The two sequences come first, with residues numbered sequentially along each chain.

Target, a putative cobalt-precorrin-6B C(15)-methyltransferase (decarboxylating) from Methanosarcinales: MGLRGVPTKEEVLAIALFKLALKGDDIVLDIGCGTGTVSLAVSNYVKKVVAIDRRREAIDVASAKIRGSENIELMEGEAKDLIPEIKSFNKAFVGGTGGLEDVLKLIRRCETIVVNAARIEVASQAVETMKDLRIFKEALIINVSKSYDLAGGIAFRSLNPVFMVVGGCL

Starting binder, a nanobody: QVQLQESGGGLVQPGGSLRLSCIASGRPFIIYRMGWFRQVPGKERTFVSGITANGGNTYYVNSVKGRFTISRDRAKNTVYLQMNSLKPEDTAVYYCAARGLTEGYQYWGQGTQVTVSS

Predicted structure:
Amino acid sequence: MGLRGVPTKEEVLAIALFKLALKGDDIVLDIGCGTGTVSLAVSNYVKKVVAIDRRREAIDVASAKIRGSENIELMEGEAKDLIPEIKSFNKAFVGGTGGLEDVLKLIRRCETIVVNAARIEVASQAVETMKDLRIFKEALIINVSKSYDLAGGIAFRSLNPVFMVVGGCL
Amino acid sequence: QVQLQESGGGLVQPGGSLRLSCIASGRPFIIYRMGWFRQVPGKERTFVSGITANGGNTYYVNSVKGRFTISRDRAKNTVYLQMNSLKPEDTAVYYCAARGLTEGYQYWGQGTQVTVSS
Repeated sequence: MGLRGVPTKEEVLAIALFKLALKGDDIVLDIGCGTGTVSLAVSNYVKKVVAIDRRREAIDVASAKIRGSENIELMEGEAKDLIPEIKSFNKAFVGGTGGLEDVLKLIRRCETIVVNAARIEVASQAVETMKDLRIFKEALIINVSKSYDLAGGIAFRSLNPVFMVVGGCL
Repeated sequence: QVQLQESGGGLVQPGGSLRLSCIASGRPFIIYRMGWFRQVPGKERTFVSGITANGGNTYYVNSVKGRFTISRDRAKNTVYLQMNSLKPEDTAVYYCAARGLTEGYQYWGQGTQVTVSS
């Protein structure tokens, strides 16, 4: 998933940052952090990021990429097992994880939760779980088309859609 | 291409002070974080201090907390490192570094020597 996943596109990242409504005193979980793209972006705006991935290969890549970012803590392991050990957090980004339902239950008290999914069935599970927990706010389908040069003019290539599910404690 | 140029290094006695400056130039690049690293010959560069774009969150390695202060002048694209109560173990080449939104530190200055000698 993380090593095979596509890094979060900058347009999708921009929307995620907007939905998270980051503040300087926030402590943010990056669940399924992959190569650390979201963690690095969020770290520019908040007090601390706790980035979680179960895959050692992802943690190794993220560790090298985030070197010198003192406000990012990397954790290797299953999110459902690690989250109970984290003392404080108020916002979360979920890029990918096993046990999505269990993870959402553990983070249900977050002020804001953003789930990015490439697969509709994952997005559906996020929506249903958040509704059951009474924390669902909205779901988006994000379609981006990027320009490229074609014979001295401009043509467009569509990117794969991203499903984004937003929730949080009301 | 981001270009970083440090200045302000030199020779100073233990207990003295120096102020390092780093001017960032070049385009098109948005700098989201800047920092200072230092390197002693034969060892890897190590983090000293960093500052974020969004509100002046600042970070320091434990050995310099209370002695060093990082600051940024966004209008001049300049970051400063005020170094007080300098110790011989602070002797190193100091490098300014910068990163974008989603990247680690990837732009580096050429370094400025700081020597603390009794």

The site considered here combines helical residues of the target (L13, L17, T37, L40, A41, S43, N44, Y45 and K65) with loop residues (G24, V46, K47, G68, S69, E70 and N71). It therefore offers a greasy patch around the leucines and A41, a polar middle around S43 and N44, and a loop carrying the acidic E70 beside N71. Structures and outcomes alike are computed, not measured: each effect on binding is read from how a structure prediction model judges the interface. Every round modifies the running best, which at the outset is the starting binder. The model cannot place that binder on the target with confidence, so its contacts are unknown.

It is through G100S that the binder is first modified, and its predicted affinity for the target falls. The edit gives a CDR3 glycine a small polar side chain. Neither version has a reliable placement, so contacts cannot explain the loss; reduced backbone freedom is one possible inference. G100 stays.

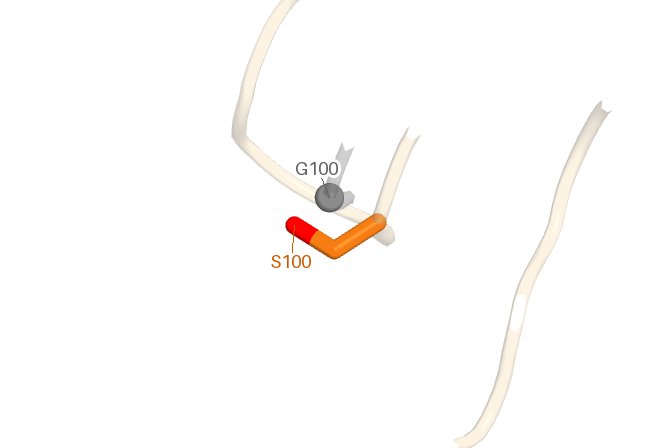
Close-up of the binder edit G100S, with the old side chain gray and the new one orange; target residues would be blue, but none is close enough to be drawn. The close-ups each come from a single predicted structure, whose polar contacts are dashed; the discussion ignores those that don't recur across predictions.

Against the running best, the R33E variant is predicted to lose on affinity. R33 lies in CDR1, and the edit replaces a long positive side chain with a shorter negative one. The reversed charge may suit the site poorly, but with no dependable pose before or after, that remains an inference. R33 is kept.

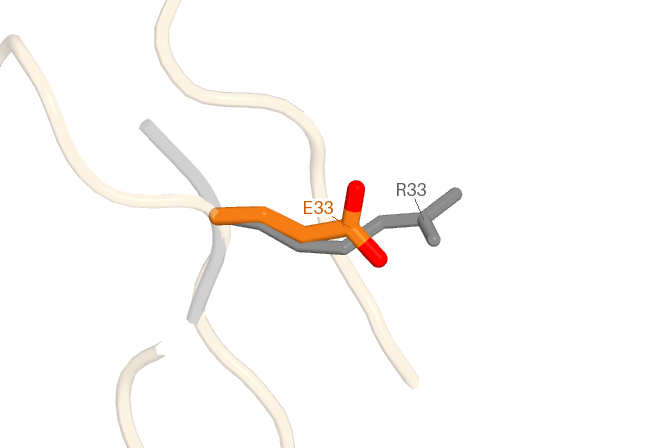
Close-up of the binder edit R33E, with the old binder laid onto the new pose and no target residue close enough to be drawn.

T102E in the binder is expected to lower affinity for the target. This CDR3 edit exchanges a small, neutral threonine for a larger, negatively charged glutamate. The added charge is a plausible burden, though again neither version is placed well enough for its contacts to be trusted. The running best remains the starting binder.

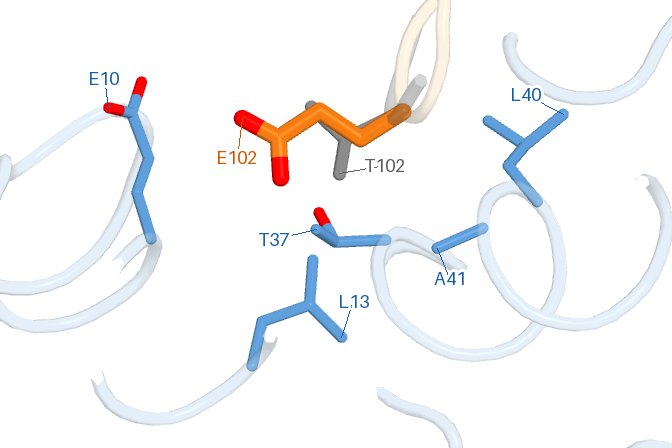
Close-up of the binder edit T102E, with target residues E10, L13, T37, L40 and A41 drawn.

Binding to the target under R33A/G100S is predicted to be impaired. The pair strips CDR1 position 33 down to a methyl group and puts serine at CDR3 position 100. The model finds no secure placement, and the two edits arrive together, so the loss cannot be divided between them or traced to a contact. Neither is carried forward.

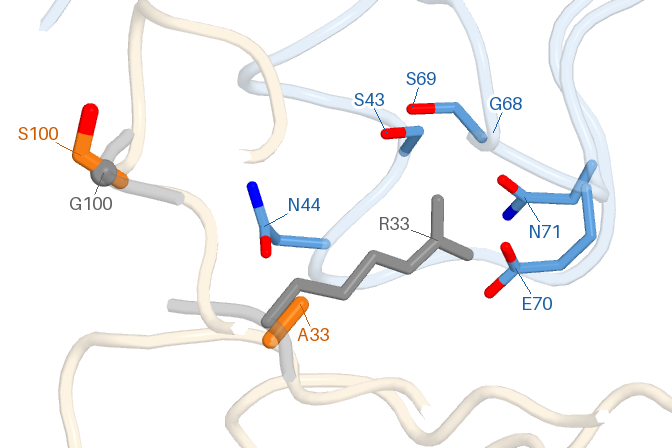
Close-up of the binder edits R33A and G100S, with target residues S43, N44, G68, S69, E70 and N71 drawn.

The R33N variant's predicted binding to the target underperforms the running best. Asparagine keeps some polarity at this CDR1 position but gives up arginine's reach and positive charge. Either loss could matter, yet the binder is still without a trustworthy pose, so the contacts leave the result unexplained. R33 stays once more.

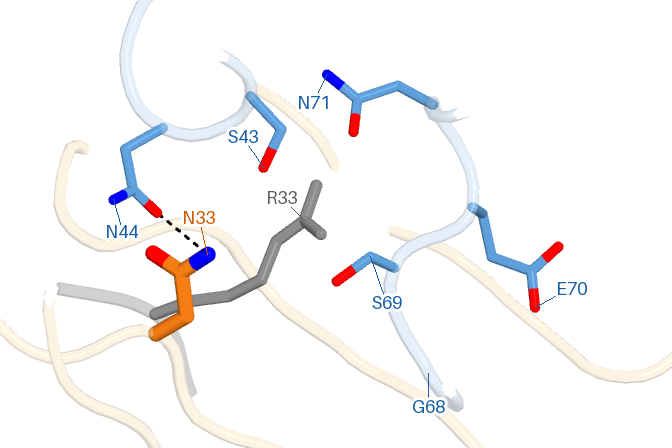
Close-up of the binder edit R33N, with target residues S43, N44, G68, S69, E70 and N71 drawn.

It is through Y32K that the binder is modified, and its predicted affinity for the target rises. The model now places the binder confidently, with K32 in CDR1 resting against the target's N44. A flexible, charged chain probably suits this polar neighbor better than a bulky aromatic ring, although the old contact is unknown. Y32K is carried forward, and the new pose shows what the other residues do.

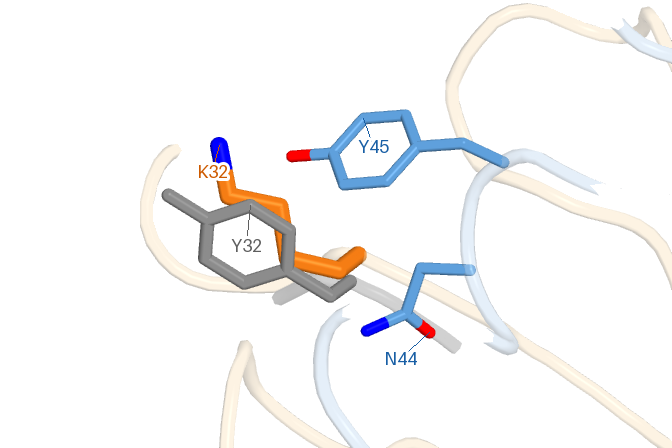
Close-up of the binder edit Y32K, with target residues N44 and Y45 drawn.

Against the running best, the K32L/Y105N variant is predicted to lose heavily on affinity. Before the edits, K32 lies against the target's N44, while Y105 in CDR3 covers G68. Leucine removes the charge at the first position, asparagine removes the aromatic ring at the second, and the confident pose disappears. Losing that ring may hurt, but this round cannot separate the two effects. Both old residues are retained.

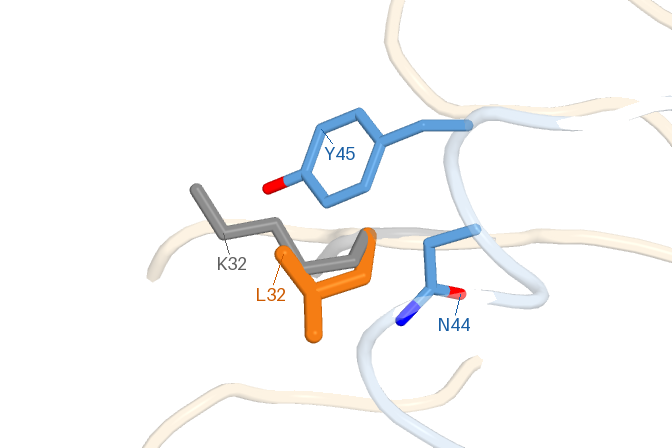
Close-up of the binder edit K32L, with the variant laid onto the earlier design's pose and target residues N44 and Y45 drawn.

K32Y/G100S/L101I in the binder is expected to lower affinity for the target. The first edit restores the original tyrosine, giving up the lysine beside N44. G100 only grazes N44, but L101 is well engaged: it nestles against A41 and Y45, and its backbone hydrogen-bonds to the backbone of A41 and to N44. Isoleucine is also hydrophobic but differently shaped, which may disturb the fit. With the pose lost and three edits made at once, no single cause can be assigned, and all three are dropped.

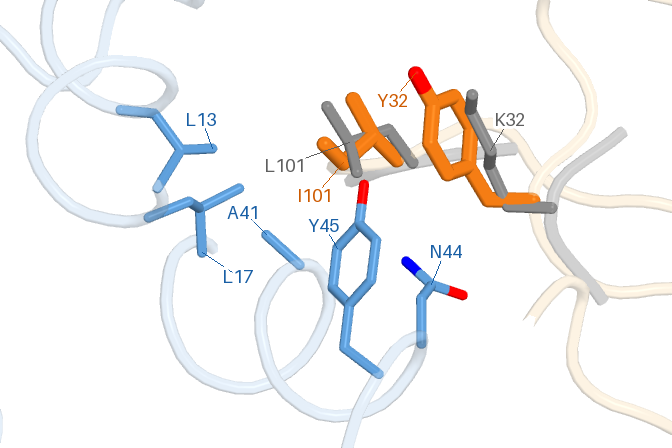
Close-up of the binder edits K32Y and L101I, with target residues L13, L17, A41, N44 and Y45 drawn.

Binding to the target under R33H/T102I/E103M is predicted to be severely impaired. In the running best, R33 hydrogen-bonds to N71, T102 sits against T37, and E103 comes only marginally near L40 and K65. The edits shorten the first side chain and make the other two greasier, and no reliable pose survives. Losing arginine's reach toward N71 may contribute, but the bundle hides each share. The running best is unchanged.

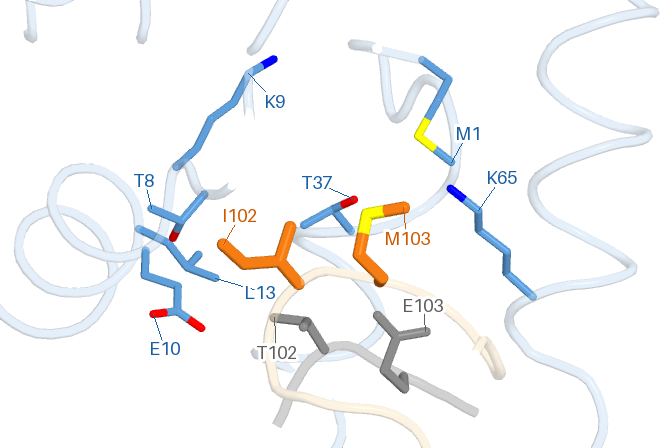
Close-up of the binder edits T102I and E103M, with target residues M1, T8, K9, E10, L13, T37 and K65 drawn.

The G100A/L101G variant's predicted binding to the target falls far below the running best. G100 has only a glancing contact with N44, whereas L101 covers A41 and Y45 and makes backbone hydrogen bonds to A41 and N44. Glycine at 101 has no side chain with which to fill that greasy spot, a likely handicap. The placement is lost, though the alanine at 100 could also play a part. G100 and L101 both stay.

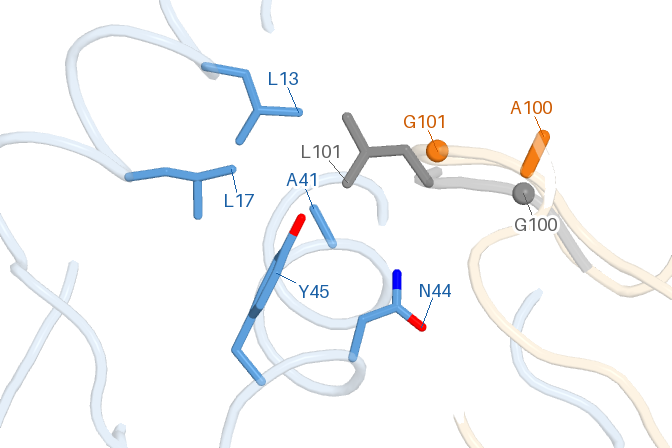
Close-up of the binder edits L101G and G100A, with target residues L13, L17, A41, N44 and Y45 drawn.

It is through N57R/Y59L/R99M that the binder is modified, and its predicted affinity for the target falls sharply. All three old side chains are busy. In CDR2, N57 hydrogen-bonds to the backbone of G24 and V46, while Y59 bonds to the backbone of V46 and to N71, which it also lies against. In CDR3, R99 bonds to the backbone of L40 and to S43, N44 and S69, and rests on L40. Leucine and methionine cannot replace the side-chain hydrogen bonds of Y59 and R99, a likely reason for the lost pose, though the shares are unresolved. None of the edits is kept.

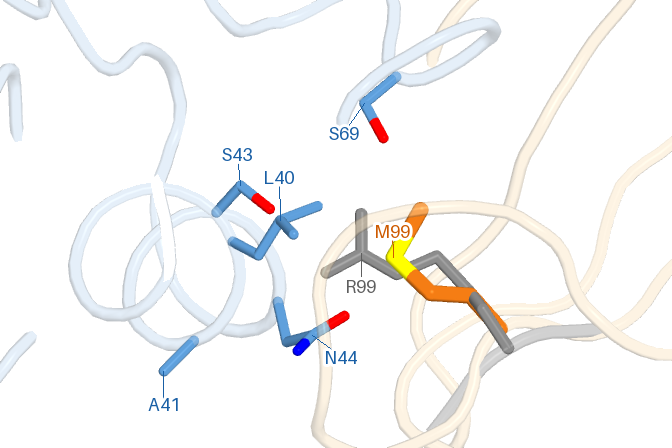
Close-up of the binder edit R99M, with the variant laid onto the earlier design's pose and target residues L40, A41, S43, N44 and S69 drawn.

Against the running best, the Y105R variant is predicted to lose by a wide margin. This edit stands alone, so the effect belongs to position 105. Y105 lies over the target's G68; arginine is long and positively charged but lacks the aromatic ring, and the confident placement vanishes. The ring seems to be what matters here, by inference. Y105 remains.

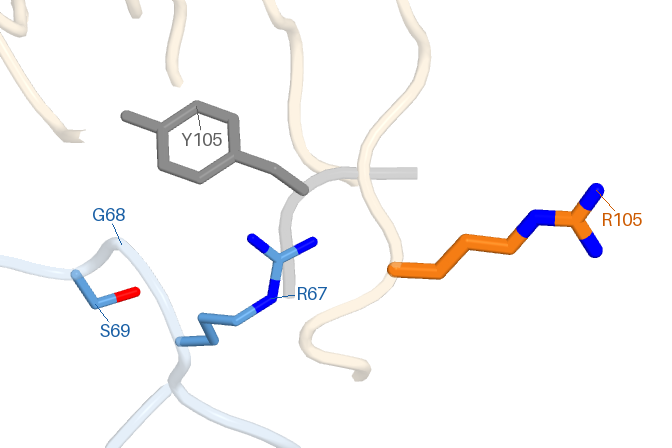
Close-up of the binder edit Y105R, with the variant laid onto the earlier design's pose and target residues R67, G68 and S69 drawn.

Y105I in the binder is expected to lower affinity for the target greatly. Isoleucine keeps a hydrophobic surface but has neither tyrosine's ring nor its hydroxyl, and the contact with G68 is no longer reliably modelled. Greasiness alone therefore appears insufficient at this CDR3 position. The running best still carries Y105.

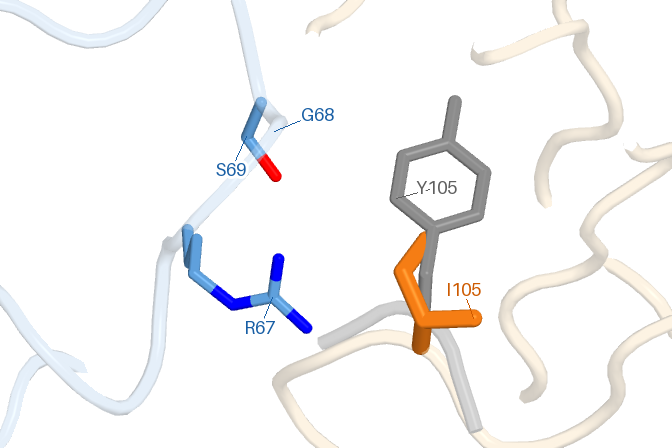
Close-up of the binder edit Y105I, with the variant laid onto the earlier design's pose and target residues R67, G68 and S69 drawn.

Binding to the target under I31V/R33A/G100S is predicted to be greatly improved. R33 gives up its hydrogen bond to N71, and A33 instead bonds to N44 through its backbone. Elsewhere, A53 in CDR2 gains a backbone-to-backbone hydrogen bond with N44 and settles against N44 and Y45. Y59 loses its bond to the V46 backbone, and R99 its packing on L40. Position 31 has no steady contact before or after, and position 100 still merely skims N44. The smaller residue at 33 may allow a closer approach to N44, but the gain belongs to the set. All three edits join Y32K in the running best.

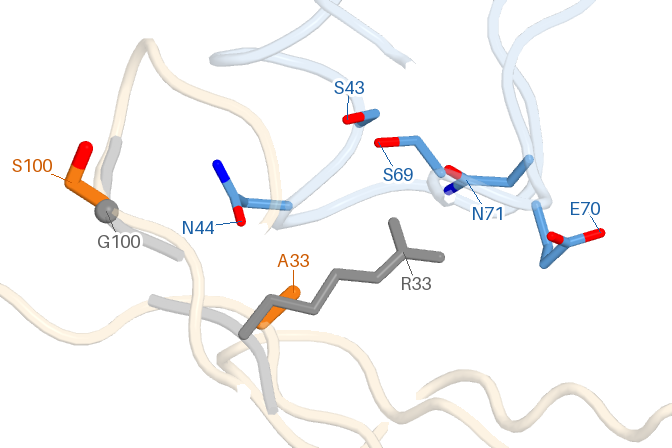
Close-up of the binder edits R33A and G100S, with target residues S43, N44, S69, E70 and N71 drawn.

The T52S/S100Q variant's predicted binding to the target falls far short of the running best. T52 in CDR2 lies against N44, and S100 in CDR3 lightly brushes the same residue. Serine lacks threonine's methyl group, while glutamine is bulkier than the serine it replaces. Less cover at 52 or crowding at 100 could explain the lost pose; the round does not say which. T52 and S100 stay.

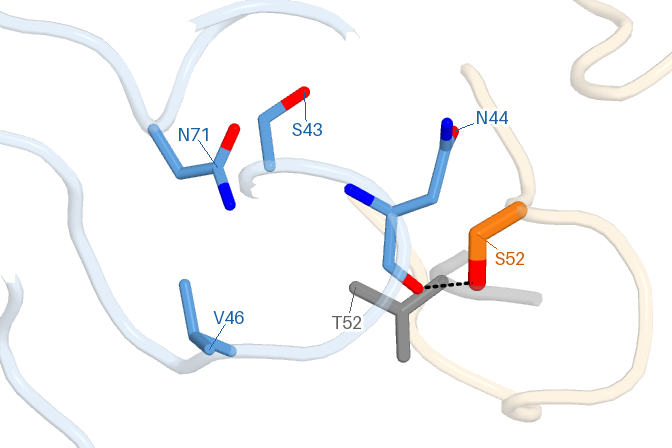
Close-up of the binder edit T52S, with target residues S43, N44, V46 and N71 drawn.

It is through N54R/Y59T/R99L that the binder is modified, and its predicted affinity for the target drops steeply. N54 has only slight contact with G24, N44 and Y45. Y59 does more, hydrogen-bonding to the K47 backbone and to N71 while lying along E70 and N71; R99 bonds to the L40 backbone and to S43. Threonine is too small to match tyrosine's surface, and leucine cannot hydrogen-bond through its side chain. Those losses plausibly undo the pose, though they cannot be weighed separately. All three edits are discarded.

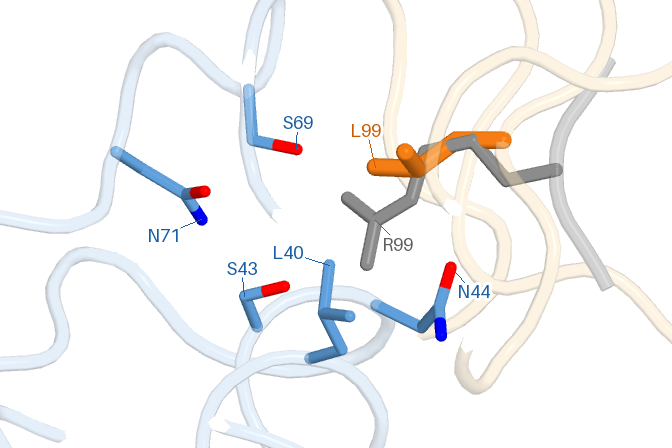
Close-up of the binder edit R99L, with the variant laid onto the earlier design's pose and target residues L40, S43, N44, S69 and N71 drawn.

Against the running best, the I30E/G56D variant is predicted to win on affinity by a large margin. Position 30 in CDR1 has no steady contact with either residue. In CDR2, G56 touches nothing consistently, but D56 rests against G24. Y59 regains its hydrogen bond to the V46 backbone, and Y105 now both bonds to E70 and lies against it. A side chain at 56 offers surface that glycine lacks, a reasonable part of the explanation, but I30E cannot be ruled out as a contributor. Both edits are carried forward.

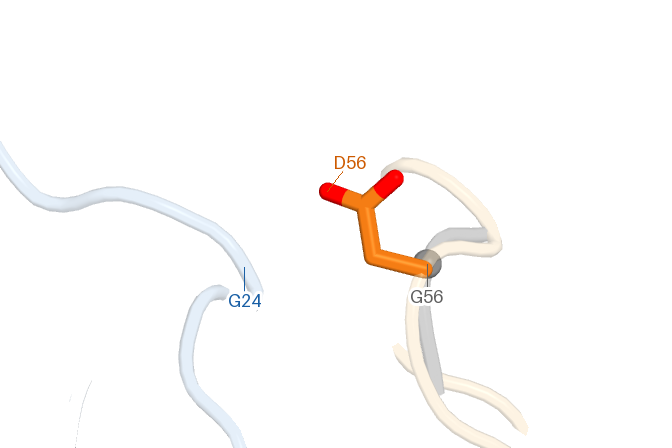
Close-up of the binder edit G56D, with target residue G24 drawn.

P28T/K32Y in the binder is expected to lower affinity for the target substantially. Position 28 makes no steady contact either way, while the restored Y32 touches N44 only lightly where K32 lies firmly against it. A33 and L101 gain packing on N44, and R99 gains a hydrogen bond to N71. In exchange, A53 loses its packing on N44, Y59 its bond to the V46 backbone, and L101 its hold on L17. Tyrosine again looks less suited than lysine beside N44, though P28T may share the blame. The running best keeps P28 and K32.

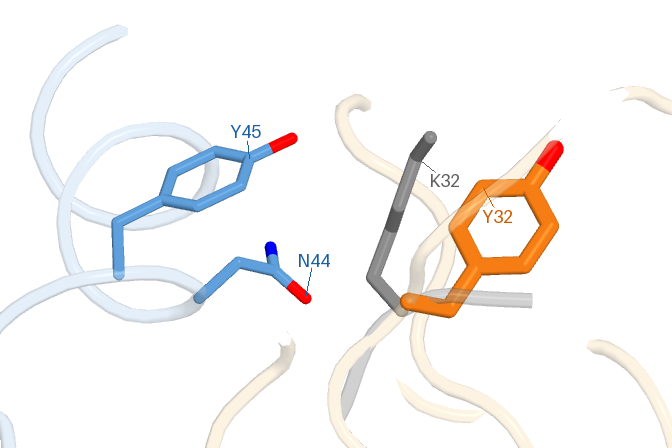
Close-up of the binder edit K32Y, with target residues N44 and Y45 drawn.

The overall best is thus the variant carrying I30E/I31V/Y32K/R33A/G56D/G100S, predicted to bind far better than the starting binder and placed confidently by the model.

Final binder: QVQLQESGGGLVQPGGSLRLSCIASGRPFEVKAMGWFRQVPGKERTFVSGITANGDNTYYVNSVKGRFTISRDRAKNTVYLQMNSLKPEDTAVYYCAARSLTEGYQYWGQGTQVTVSS

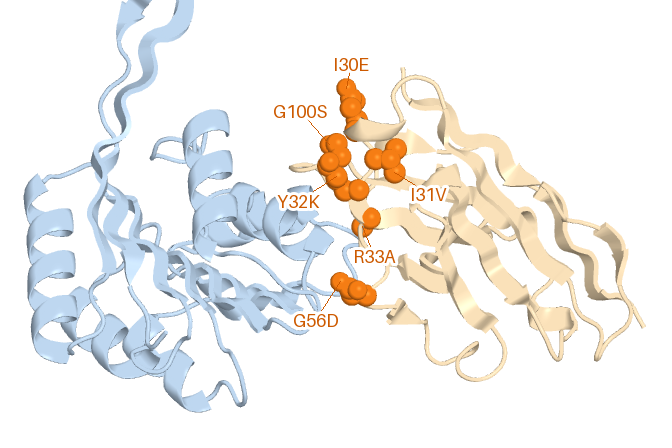
The whole final complex, with the target pale blue, the binder pale orange, and the side chains that differ from the starting binder shown as orange spheres.

What this target wants, as far as the predictions go, is a binder that gathers closely around N44 and anchors itself on both sides. In CDR1, lysine is favored at 32: it wins alone, and both returns to tyrosine lose, though in company. Position 33 depends on context. Glutamate and asparagine each lose alone in the starting binder, and alanine helps only in the set that also brings I31V and G100S, after Y32K is in place. G100S likewise loses alone early on, so neither should be treated as a universal improvement.

In CDR2, the predictions favor keeping T52 and A53 close to N44, with aspartate at 56 against G24, although the benefit of G56D is never separated from I30E. N57 bonds to the G24 backbone and lies against K47. Y59 supplies both surface and hydrogen bonds along V46, K47, E70 and N71; leucine and threonine there both accompany large losses, always alongside other edits.

In CDR3, Y105 is the clearest requirement. Arginine and isoleucine each fail badly alone, which favors an aromatic residue over G68 and E70. L101 suits the greasy pocket formed by L17, A41 and Y45, and R99 reaches the L40 backbone and S43; replacements at both positions coincide with losses, but never in isolation. A small, neutral threonine fits at 102 beside T37, where glutamate alone is unfavorable. The predictions therefore advise against removing the ring at 105, placing a negative charge at 102, or trading the hydrogen-bonding side chains at 59 and 99 for purely greasy ones.